The target is the ribosomal silencing factor RsfS, a small protein that binds the large ribosomal subunit and keeps it from joining the small one. The binder is a 92-residue helical minibinder. Every structure here is a computed model, and every effect on binding is a calculated prediction rather than a laboratory measurement.

Target sequence: MTDTQFASLVNQHPAHQQLTTCLDIVQDALDDLKAKNITVLDVADMTEVMERIVIAEGTSTRHLKAVADHVAMKAKQAGFNPIGVEGQGTSDWTLIDLGAVVVHVMMPQARTFYDLEGLWQGESQRERIEKTS
Starting binder sequence: SRREREIERLVRELRDLVGPPPFLRLLVSYIKRLLREYDDTDDEDERDRILNEIAIIFYLVRRMFPDFERFAEIFRRFDEDIYRRVMEILYR

Modelled complex:
């Protein structure tokens, strides 16, 4: 396979284009309703079941619900049908599973308590720090 | 099938145990899909990949859920061979 043939295959690969488009839709939807502290984690090297985690905060339980509903609606309108939604009817955390992208909309207290960022990123850094200390 | 009913029972027990946190419930749903994929293949390389993914889920549950020992025990009663293989990866 030549370099030109490889570049053509990569540039036409639907999964790369779909991931970028899905992330743009999600981030735009979060911005539309002014969700706070939007963070994107790349987990594709850690697991096969998802590639990106998006975490954002609602400022109240009603705002959290509105943000989560808006993300799900915008994703669906763009052709990214949710595989599942967890936590609808709870007051502090809703999760929208879009396949390669998983979106968490959380109250700040739940976000701090569960520390999803530390779960995916800090383990490796903590392990390295502990070994060198 | 009997195996499908066993998987459904496992998933129900695990979801009841972990309770409301949405990410824990999502992780249990991934276990369901991964077990079905494991059962659907005869390729041991593919089975090893699936076991690695289940072990990653066990790692995440262990970090998030205080009663991981009971989570693991429920899984062991479901399928001791898969359990042993997953736990070997997890504690490697």
């Amino acid at each position: 396979m030549t370099d030109t043939q490889f570049a053509s295959l990569v540039n036409q690969h639907p999964a790369h284009q779909q991931l970028t488009t899905c992330l743009d839709i999600v981030q735009d939807a979060l911005d539309d309703l002014k969700a706070k502290n939007i963070t994107v984690l790349d987990v594709a090297d850690m697991t096969e079941v998802m590639e990106r985690i998006v975490i954002a905060e609602g400022t109240s339980t009603r705002h959290l619900k509105a943000v989560a509903d808006h993300v799900a609606m915008k994703a669906k309108q763009a052709g990214f049908n949710p595989i599942g939604v967890e936590g609808q009817g709870t007051s502090d955390w809703t999760l929208i599973d879009l396949g390669a992208v998983v979106v968490h909309v959380m109250m700040p207290q739940a976000r701090t308590f569960y520390d999803l960022e530390g779960l995916w990123q800090g383990e490796s850094q903590r392990e390295r720090i502990e070994k060198t200390s | 099938s009997r195996r499908e009913r066993e998987i459904e029972r496992l998933v129900r027990e695990l979801r009841d145990l972990v309770g409301p946190p949405p990410f824990l419930r999502l992780l249990v749903s991934y276990i369901k899909r991964l077990l079905r994929e494991y059962d659907d293949t005869d390729d041991e390389d593919e089975r090893d990949r699936i076991l690695n993914e289940i072990a990653i889920i066990f790692y995440l549950v262990r970090r998030m859920f205080p009663d991981f020992e009971r989570f693991a025990e429920i899984f062991r009663r479901f399928d001791e061979d898969i359990y042993r293989r997953v736990m070997e990866i997890l504690y490697r």

The site on the target combines a strand surface, lined by W93, L95, V102 and H104, with a neighboring helical patch that includes L116, L119 and W120. Acidic residues E86 and D97 sit among the strands, and a loop running from M46 to M50 forms another edge. The binder meets this surface mainly with its helices 2 and 3 and the loop just before helix 2. Each candidate below is compared with the parent, meaning the best design so far.

The first candidate carries L26Q + Y30A, both on helix 2, and it underperforms the parent in silico. In the parent, L26 rests against the target's L95, D97 and V102, while Y30 covers V49 and M50. In the new model the binder sits differently: Q26 touches L119 and A30 touches Y114. A likely reason is that polar glutamine and small alanine offer less greasy surface than the side chains they replace. The parent stays.

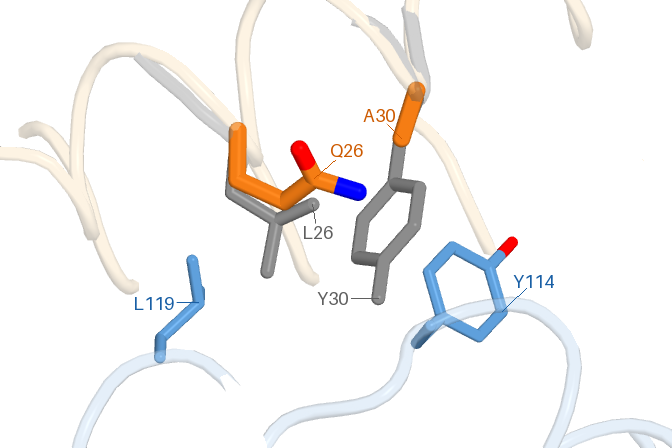
L26Q + Y30A near the target's Y114 and L119, with the old binder laid onto the new pose; old side chains are gray, new ones orange and target residues blue. Throughout, dashed lines are the polar contacts of just the one model drawn; the description keeps to bonds found in a majority of the models.

Next comes S29R + R62K + R63E, one replacement on helix 2 and two on helix 3. This candidate outperforms the parent in silico, and all three changes carry forward. S29 has no steady contact, whereas R29 forms salt bridges with the target's E86 and D97. R63 gives up hydrogen bonds to the backbone of G118 and L119, though E63 still touches L119. Position 62 makes no steady contact either way. The new charge pairing at 29 plausibly helps, but the three changes are not separated.

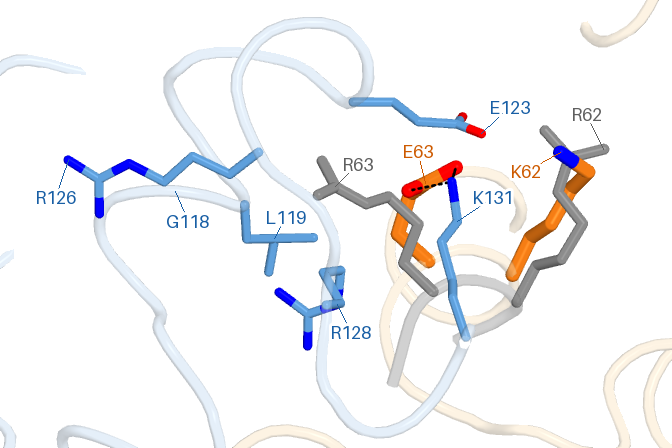
R63E + R62K on helix 3, near the target's G118, L119, E123, R126, R128 and K131.

P20E + P21I + D40A alters two loop positions and one on helix 2. The calculation favors it, so these replacements join the parent. P21 touches the target's Y114; I21 meets W93 instead. Positions 20 and 40 have no steady target contact before or after, and F23 loses its contact with L119. Isoleucine against W93 is a sensible greasy pairing, but the contacts alone don't fully account for the gain.

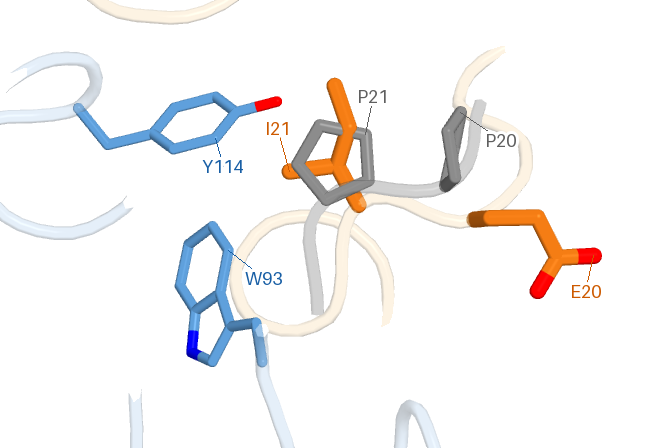
P21I + P20E in the loop before helix 2, with the target's W93 and Y114.

Y30L + R47H + I54L, spanning helices 2 and 3, leaves predicted affinity about where it was, and the parent is kept. Y30 covers the target's V49 and M50, while L30 keeps only V49. Elsewhere F23 regains L119 and M64 loses L116. Positions 47 and 54 show no steady contact in either model. Leucine is smaller than tyrosine but still greasy, which may be why the swap is tolerated here.

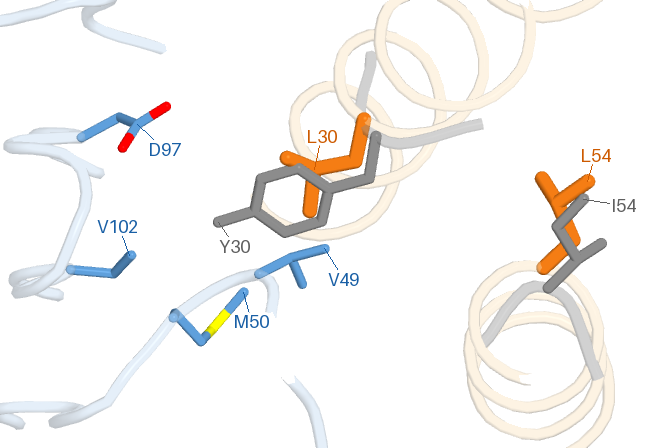
Y30L + I54L, shown with the target's V49, M50, D97 and V102.

With E53K + Y59E on helix 3 and R92G in the loop at the binder's end, predicted affinity decreases. E53 hydrogen-bonds to the target's T47 and to the backbone of E48, despite the like charge of E48 nearby. K53 loses those bonds and rests against E48 and V49. Y59 gives up its contact with Q125 and its hydrogen bond to R128, R92 lets go of T132, and R49 loses its salt bridge with E48. New contacts from F23 to L119 and I56 to T47 evidently don't compensate. The lost polar contacts fit the result, though no single change can be blamed. The parent stands.

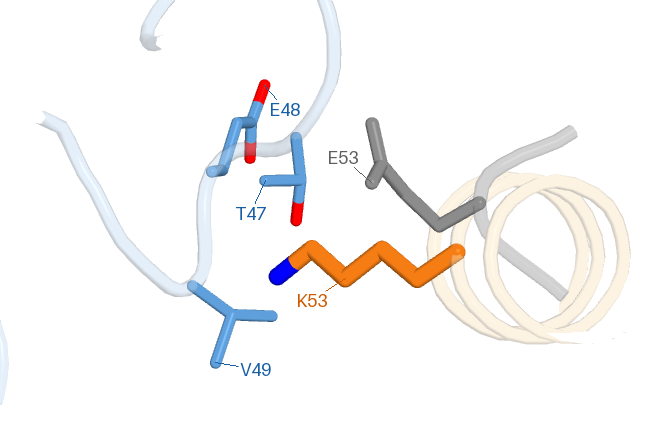
E53K on helix 3, beside the target's T47, E48 and V49.

P22L + F23V at the start of helix 2, together with Y59F on helix 3, is strongly disfavored by the calculation. In the parent, P22 rests against the target's E86, G87 and W93, and F23 reaches W93, L95, H104, L116 and W120. Y59 contacts Q125 and hydrogen-bonds to R128. The model finds no reliable placement for this candidate, so there are no new contacts to read. Valine is smaller than phenylalanine and not aromatic, which may leave the W93 and W120 region poorly filled. None of the three is kept.

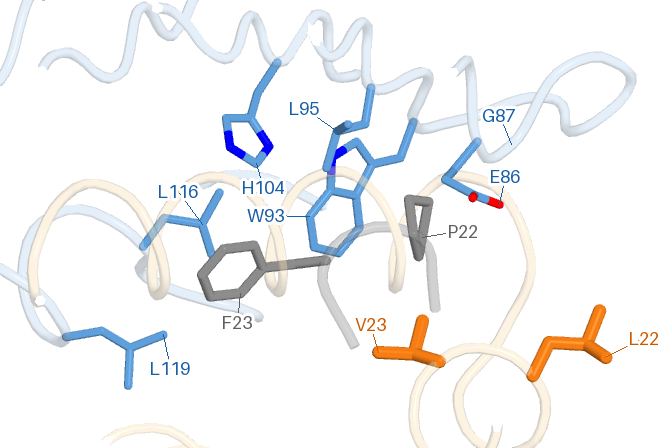
P22L + F23V laid onto the earlier design's pose, near the target's E86, G87, W93, L95, H104, L116 and L119.

E8D on helix 1 and Y30L on helix 2 make up the next candidate, which is predicted to stabilize the complex relative to the parent. Both are carried forward. Position 8 has no steady target contact with either acid. L30 again keeps V49 and drops M50, while F23 gains L119 and M64 loses L116 and L119. The contact changes are mixed and don't explain the improvement. Y30L appeared earlier, in other company, without a clear effect.

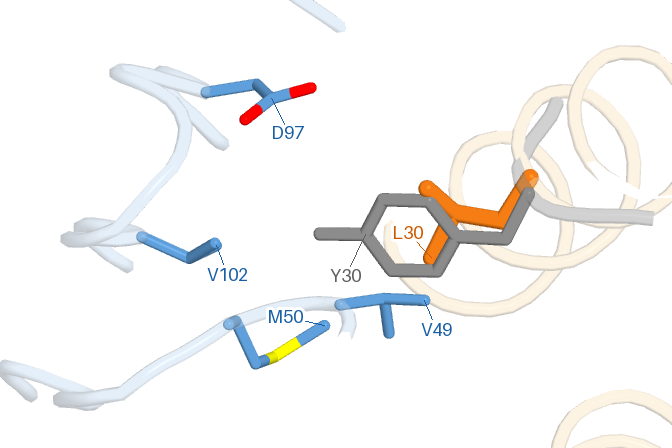
Y30L on helix 2, with the target's V49, M50, D97 and V102.

R49N + L60I on helix 3, plus R92Y near the binder's end, underperforms the parent in silico. R49 holds a salt bridge with the target's E48, and neutral N49 has no steady contact. L60 touches L119 and W120; I60 keeps only W120. R92 rests against I129, but Y92 doesn't. E53 gains V49 and M64 gains L116 and L119, while F23 loses L119. Losing a charge pair at 49 is a reasonable partial explanation. The parent is unchanged.

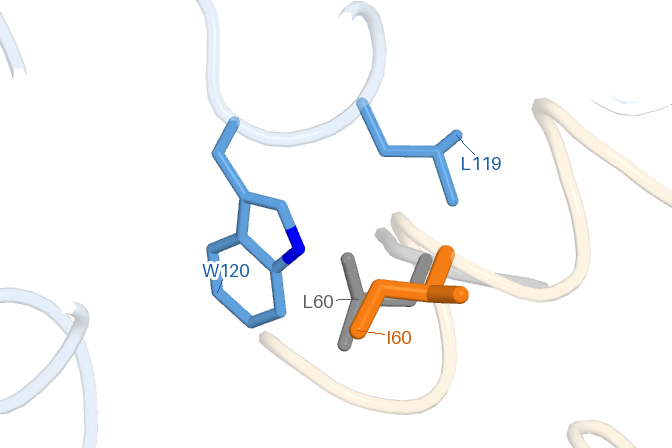
L60I on helix 3, facing the target's L119 and W120.

F23A on helix 2 comes with Y59N on helix 3, and predicted affinity decreases sharply. F23 touches the target's W93, L95, H104, L119 and W120, whereas A23 reaches only W93. N59 actually gains hydrogen bonds to Q125 and R128, and P22 picks up L95. Those additions don't rescue the candidate, which suggests that losing the large aromatic ring matters more. Neither replacement is adopted.

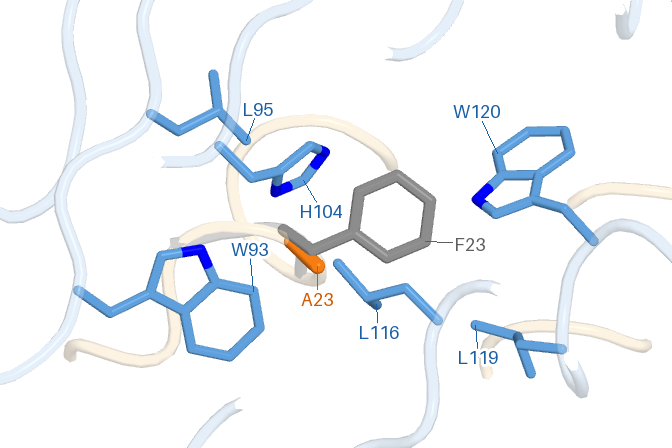
F23A on helix 2, among the target's W93, L95, H104, L116, L119 and W120.

E20P + R29S + L30Y returns three positions, one in the loop and two on helix 2, to their starting residues. The calculation disfavors it. S29 loses the salt bridges that R29 makes with the target's E86 and D97. Y30 regains M50 alongside V49, and M64 gains L116 and L119. Position 20 remains without steady contact. Losing positive charge opposite two acids is the clearest likely cost, though the changes arrive together. The parent keeps E20, R29 and L30.

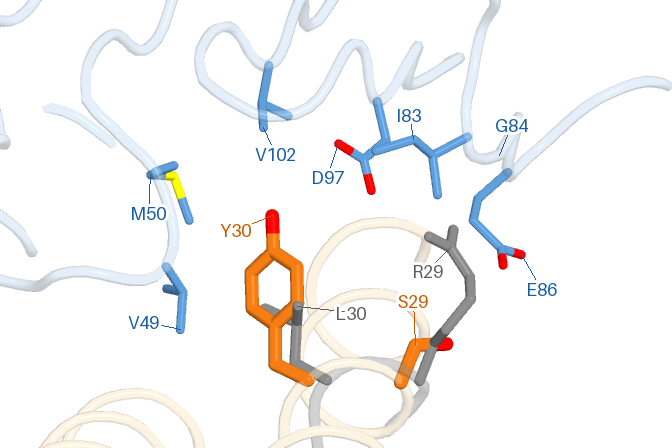
L30Y + R29S on helix 2, with the target's V49, M50, I83, G84, E86, D97 and V102.

I21V in the loop joins N52H + E53K on helix 3, and this candidate falls far below the parent in predicted affinity. V21 keeps W93 and adds the target's Y114. H52 gains hydrogen bonds to the backbone of T132 and S133, where N52 makes only marginal contact with E130. K53, however, loses the bonds E53 makes to T47 and the E48 backbone, and R49 again loses its salt bridge with E48. I56 and M64 gain contacts too. The losses around E48 may outweigh the gains, but their size doesn't obviously explain so large a drop. The parent remains.

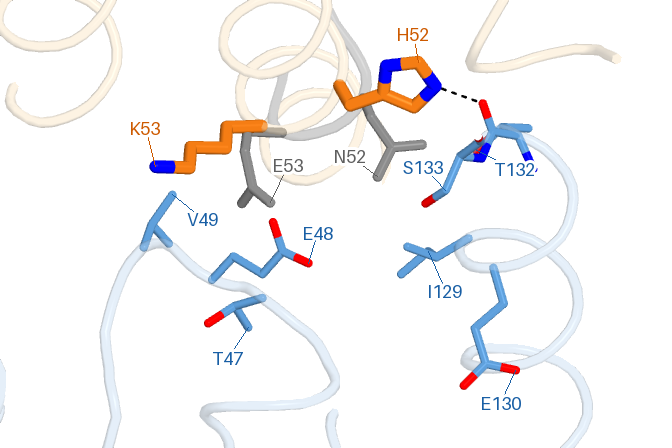
E53K + N52H on helix 3, beside the target's T47, E48, V49, I129, E130, T132 and S133.

R15E on helix 1 and L26E + L30F on helix 2 form a candidate that is predicted to destabilize the complex relative to the parent. R15 makes only marginal contact with the target's E86, and E15 makes none. E26 keeps L95 and D97 but loses V102, and it places a negative charge near acidic D97. F30 adds M50 to V49, while R29 gains a further contact with E86. The like charges at 26 and D97 offer a plausible reason for the decline. Nothing is carried forward.

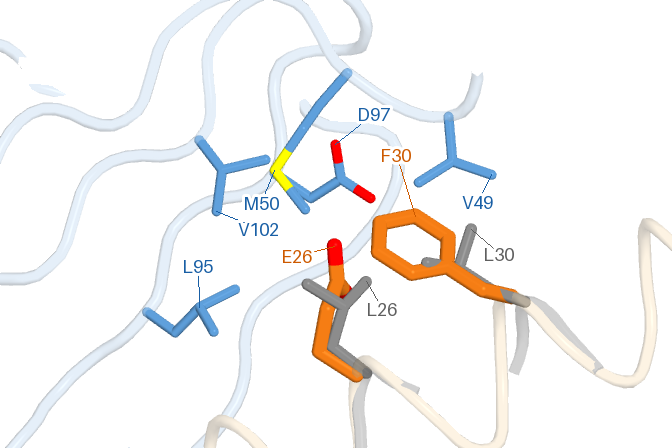
L26E + L30F on helix 2, near the target's V49, M50, L95, D97 and V102.

R15K on helix 1 with E53D + I56N on helix 3 is heavily disfavored by the calculation. K15 has no steady contact. D53 still touches the target's T47 but loses both hydrogen bonds, while remaining close to like-charged E48. N56 swaps I56's contact with T47 for M46, including a hydrogen bond to its backbone. M64 gains L116. Aspartate is shorter than glutamate, which may explain the missing bonds at 53. The parent holds its place.

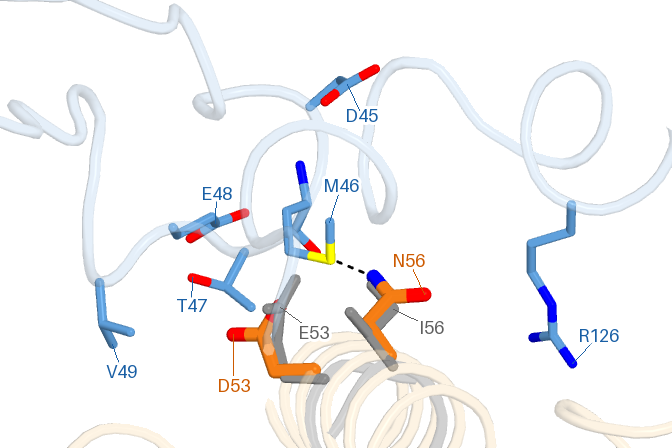
E53D + I56N on helix 3, with the target's D45, M46, T47, E48, V49 and R126.

P22R + F23Y + L26T changes three contact positions on helix 2, and the candidate performs far worse in silico. The binder adopts a different pose. R22 leaves E86, G87 and W93 for a salt bridge with the target's E123. Y23 retains only W120 from F23's broad set of contacts, and T26 has just a marginal touch on L119 in place of L95, D97 and V102. One new charge pair seems a poor trade for that much greasy contact. The parent survives intact.

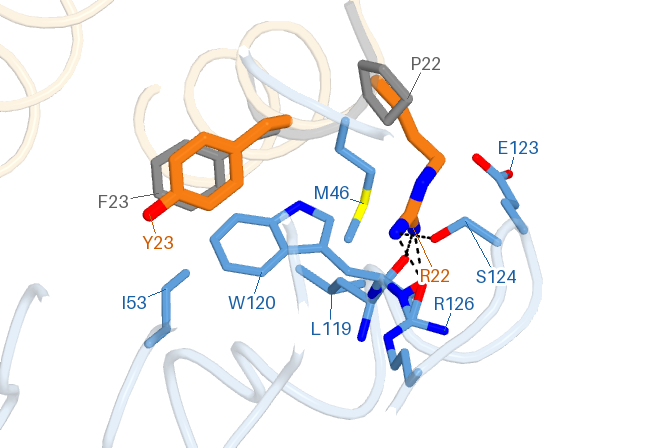
F23Y + P22R with the old binder laid onto the new pose, near the target's M46, I53, L119, W120, E123, S124 and R126.

P22N at the start of helix 2 and R92T near the binder's end bring a large drop in predicted affinity. P22 rests against the target's E86, G87 and W93, and R92 touches I129. No trustworthy arrangement emerges for the new pair, so its contacts can't be compared. Asparagine is more polar than proline, a possible mismatch beside W93, but the two changes aren't separated. The parent is retained.

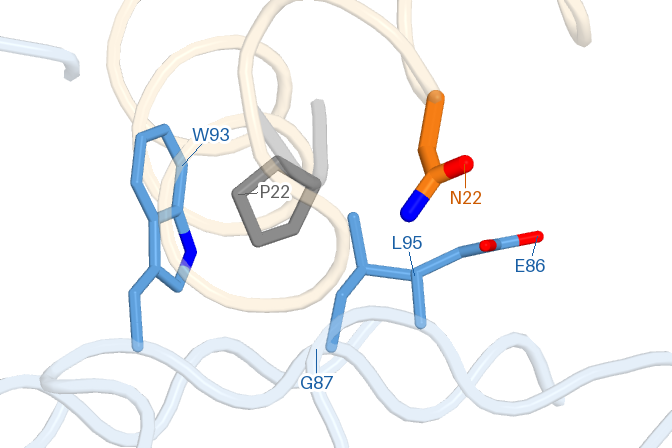
P22N laid onto the earlier design's pose, near the target's E86, G87, W93 and L95.

R15Q on helix 1, I21A in the loop and E53M on helix 3 together give a candidate far weaker than the parent in the calculation. The parent's I21 contacts the target's W93, and its E53 hydrogen-bonds to T47 and the E48 backbone; R15 contributes little. The new complex can't be placed with confidence. Alanine is smaller than isoleucine, and methionine lacks glutamate's charged group, so both known contacts are plausibly weakened. All three replacements are dropped.

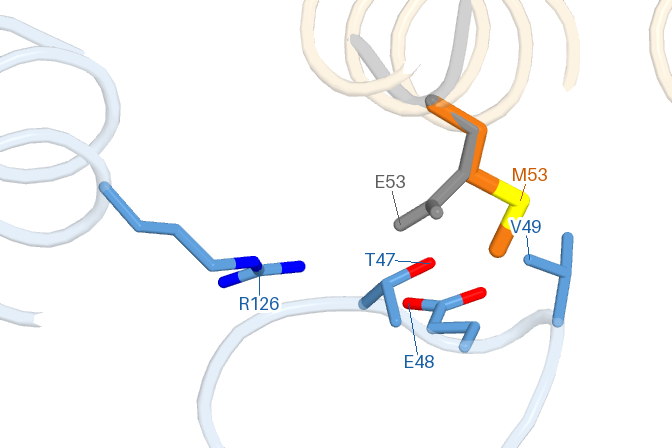
E53M laid onto the earlier design's pose, with the target's T47, E48, V49 and R126.

L26M + L30I, both on helix 2, leaves the prediction essentially level with the parent, which stays in place. M26 keeps the target's L95, D97 and V102, and I30 keeps V49. The contacts match the outcome: each position exchanges one greasy side chain for another.

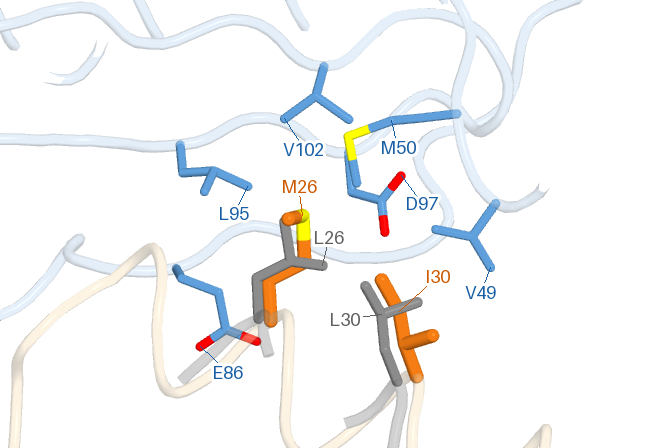
L26M + L30I on helix 2, with the target's V49, M50, E86, L95, D97 and V102.

L26Q on helix 2 and E63Y + M64E on helix 3 yield a candidate that the calculation ranks far below the parent. The pose shifts. Q26 touches the target's L119 instead of L95, D97 and V102, and Y63 moves from L119 to I83. E64 trades W93 and Y114 for V49, M50 and a hydrogen bond to T47, while F23 loses H104. Polar or charged groups replacing greasy ones at 26 and 64 may contribute. The parent is not displaced.

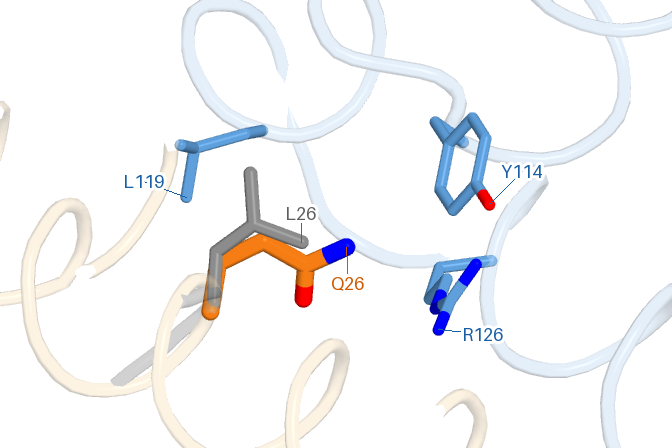
L26Q with the old binder laid onto the new pose, near the target's Y114, L119 and R126.

I21L in the loop, R33I on helix 2 and E63M on helix 3 make a candidate predicted to bind much more weakly than the parent. Before the change, I21 contacts the target's W93, E63 touches L119, and R33 only grazes V49. The modelled complex is too uncertain to supply new contacts. Since the replacements are all greasy, lost greasiness can't be the explanation, and the cause stays open. The parent is kept.

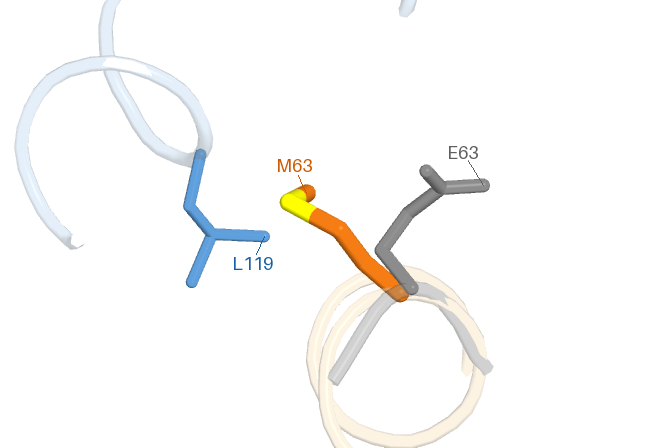
E63M laid onto the earlier design's pose, beside the target's L119.

The best design overall is therefore the parent that emerged with E8D + Y30L. Relative to the start it carries E8D, P20E, P21I, S29R, Y30L, D40A, R62K and R63E, and the calculation places it far ahead of that starting point.

Final binder sequence: SRREREIDRLVRELRDLVGEIPFLRLLVRLIKRLLREYDATDDEDERDRILNEIAIIFYLVKEMFPDFERFAEIFRRFDEDIYRRVMEILYR

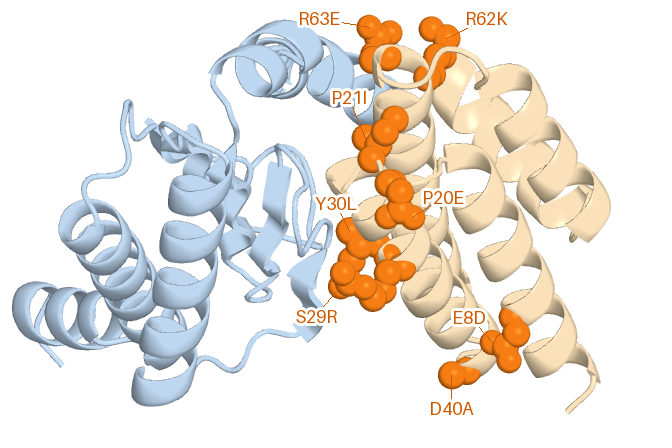
The whole final complex, with the target in pale blue, the binder in pale orange and the side chains that differ from the start as orange spheres.

What this target appears to want begins with F23, whose aromatic ring meets W93, L95, H104, L119 and W120. Valine, alanine and even tyrosine there all belong to candidates with large predicted losses. P22 beside it looks similarly demanding, since leucine, arginine and asparagine fare no better. Position 26 favors a greasy side chain against L95 and V102: methionine is tolerated, while glutamine, glutamate and threonine accompany declines. At 30, leucine or isoleucine against V49 suffices, and a larger aromatic's extra contact with M50 brings no clear benefit.

Charge matters around the target's acids. The predictions favor arginine at 29, facing E86 and D97, and at 49, facing E48. E53 is the exception to simple charge matching: it sits near E48 yet hydrogen-bonds to T47 and the E48 backbone, and lysine, aspartate and methionine all appear in weaker candidates. Isoleucine at 21 is the safest choice seen against W93, though the failures with valine, alanine and leucine are all shared with other changes. The same caution covers L60, E63 and M64, where no tested replacement of the final residue helps.

Every candidate combines replacements, so these are leanings, not isolated effects. The predictions favor keeping the greasy center and the charged rim, and avoiding polar groups at 26, smaller side chains at 23, and trades that give up established contacts for new ones at the edge.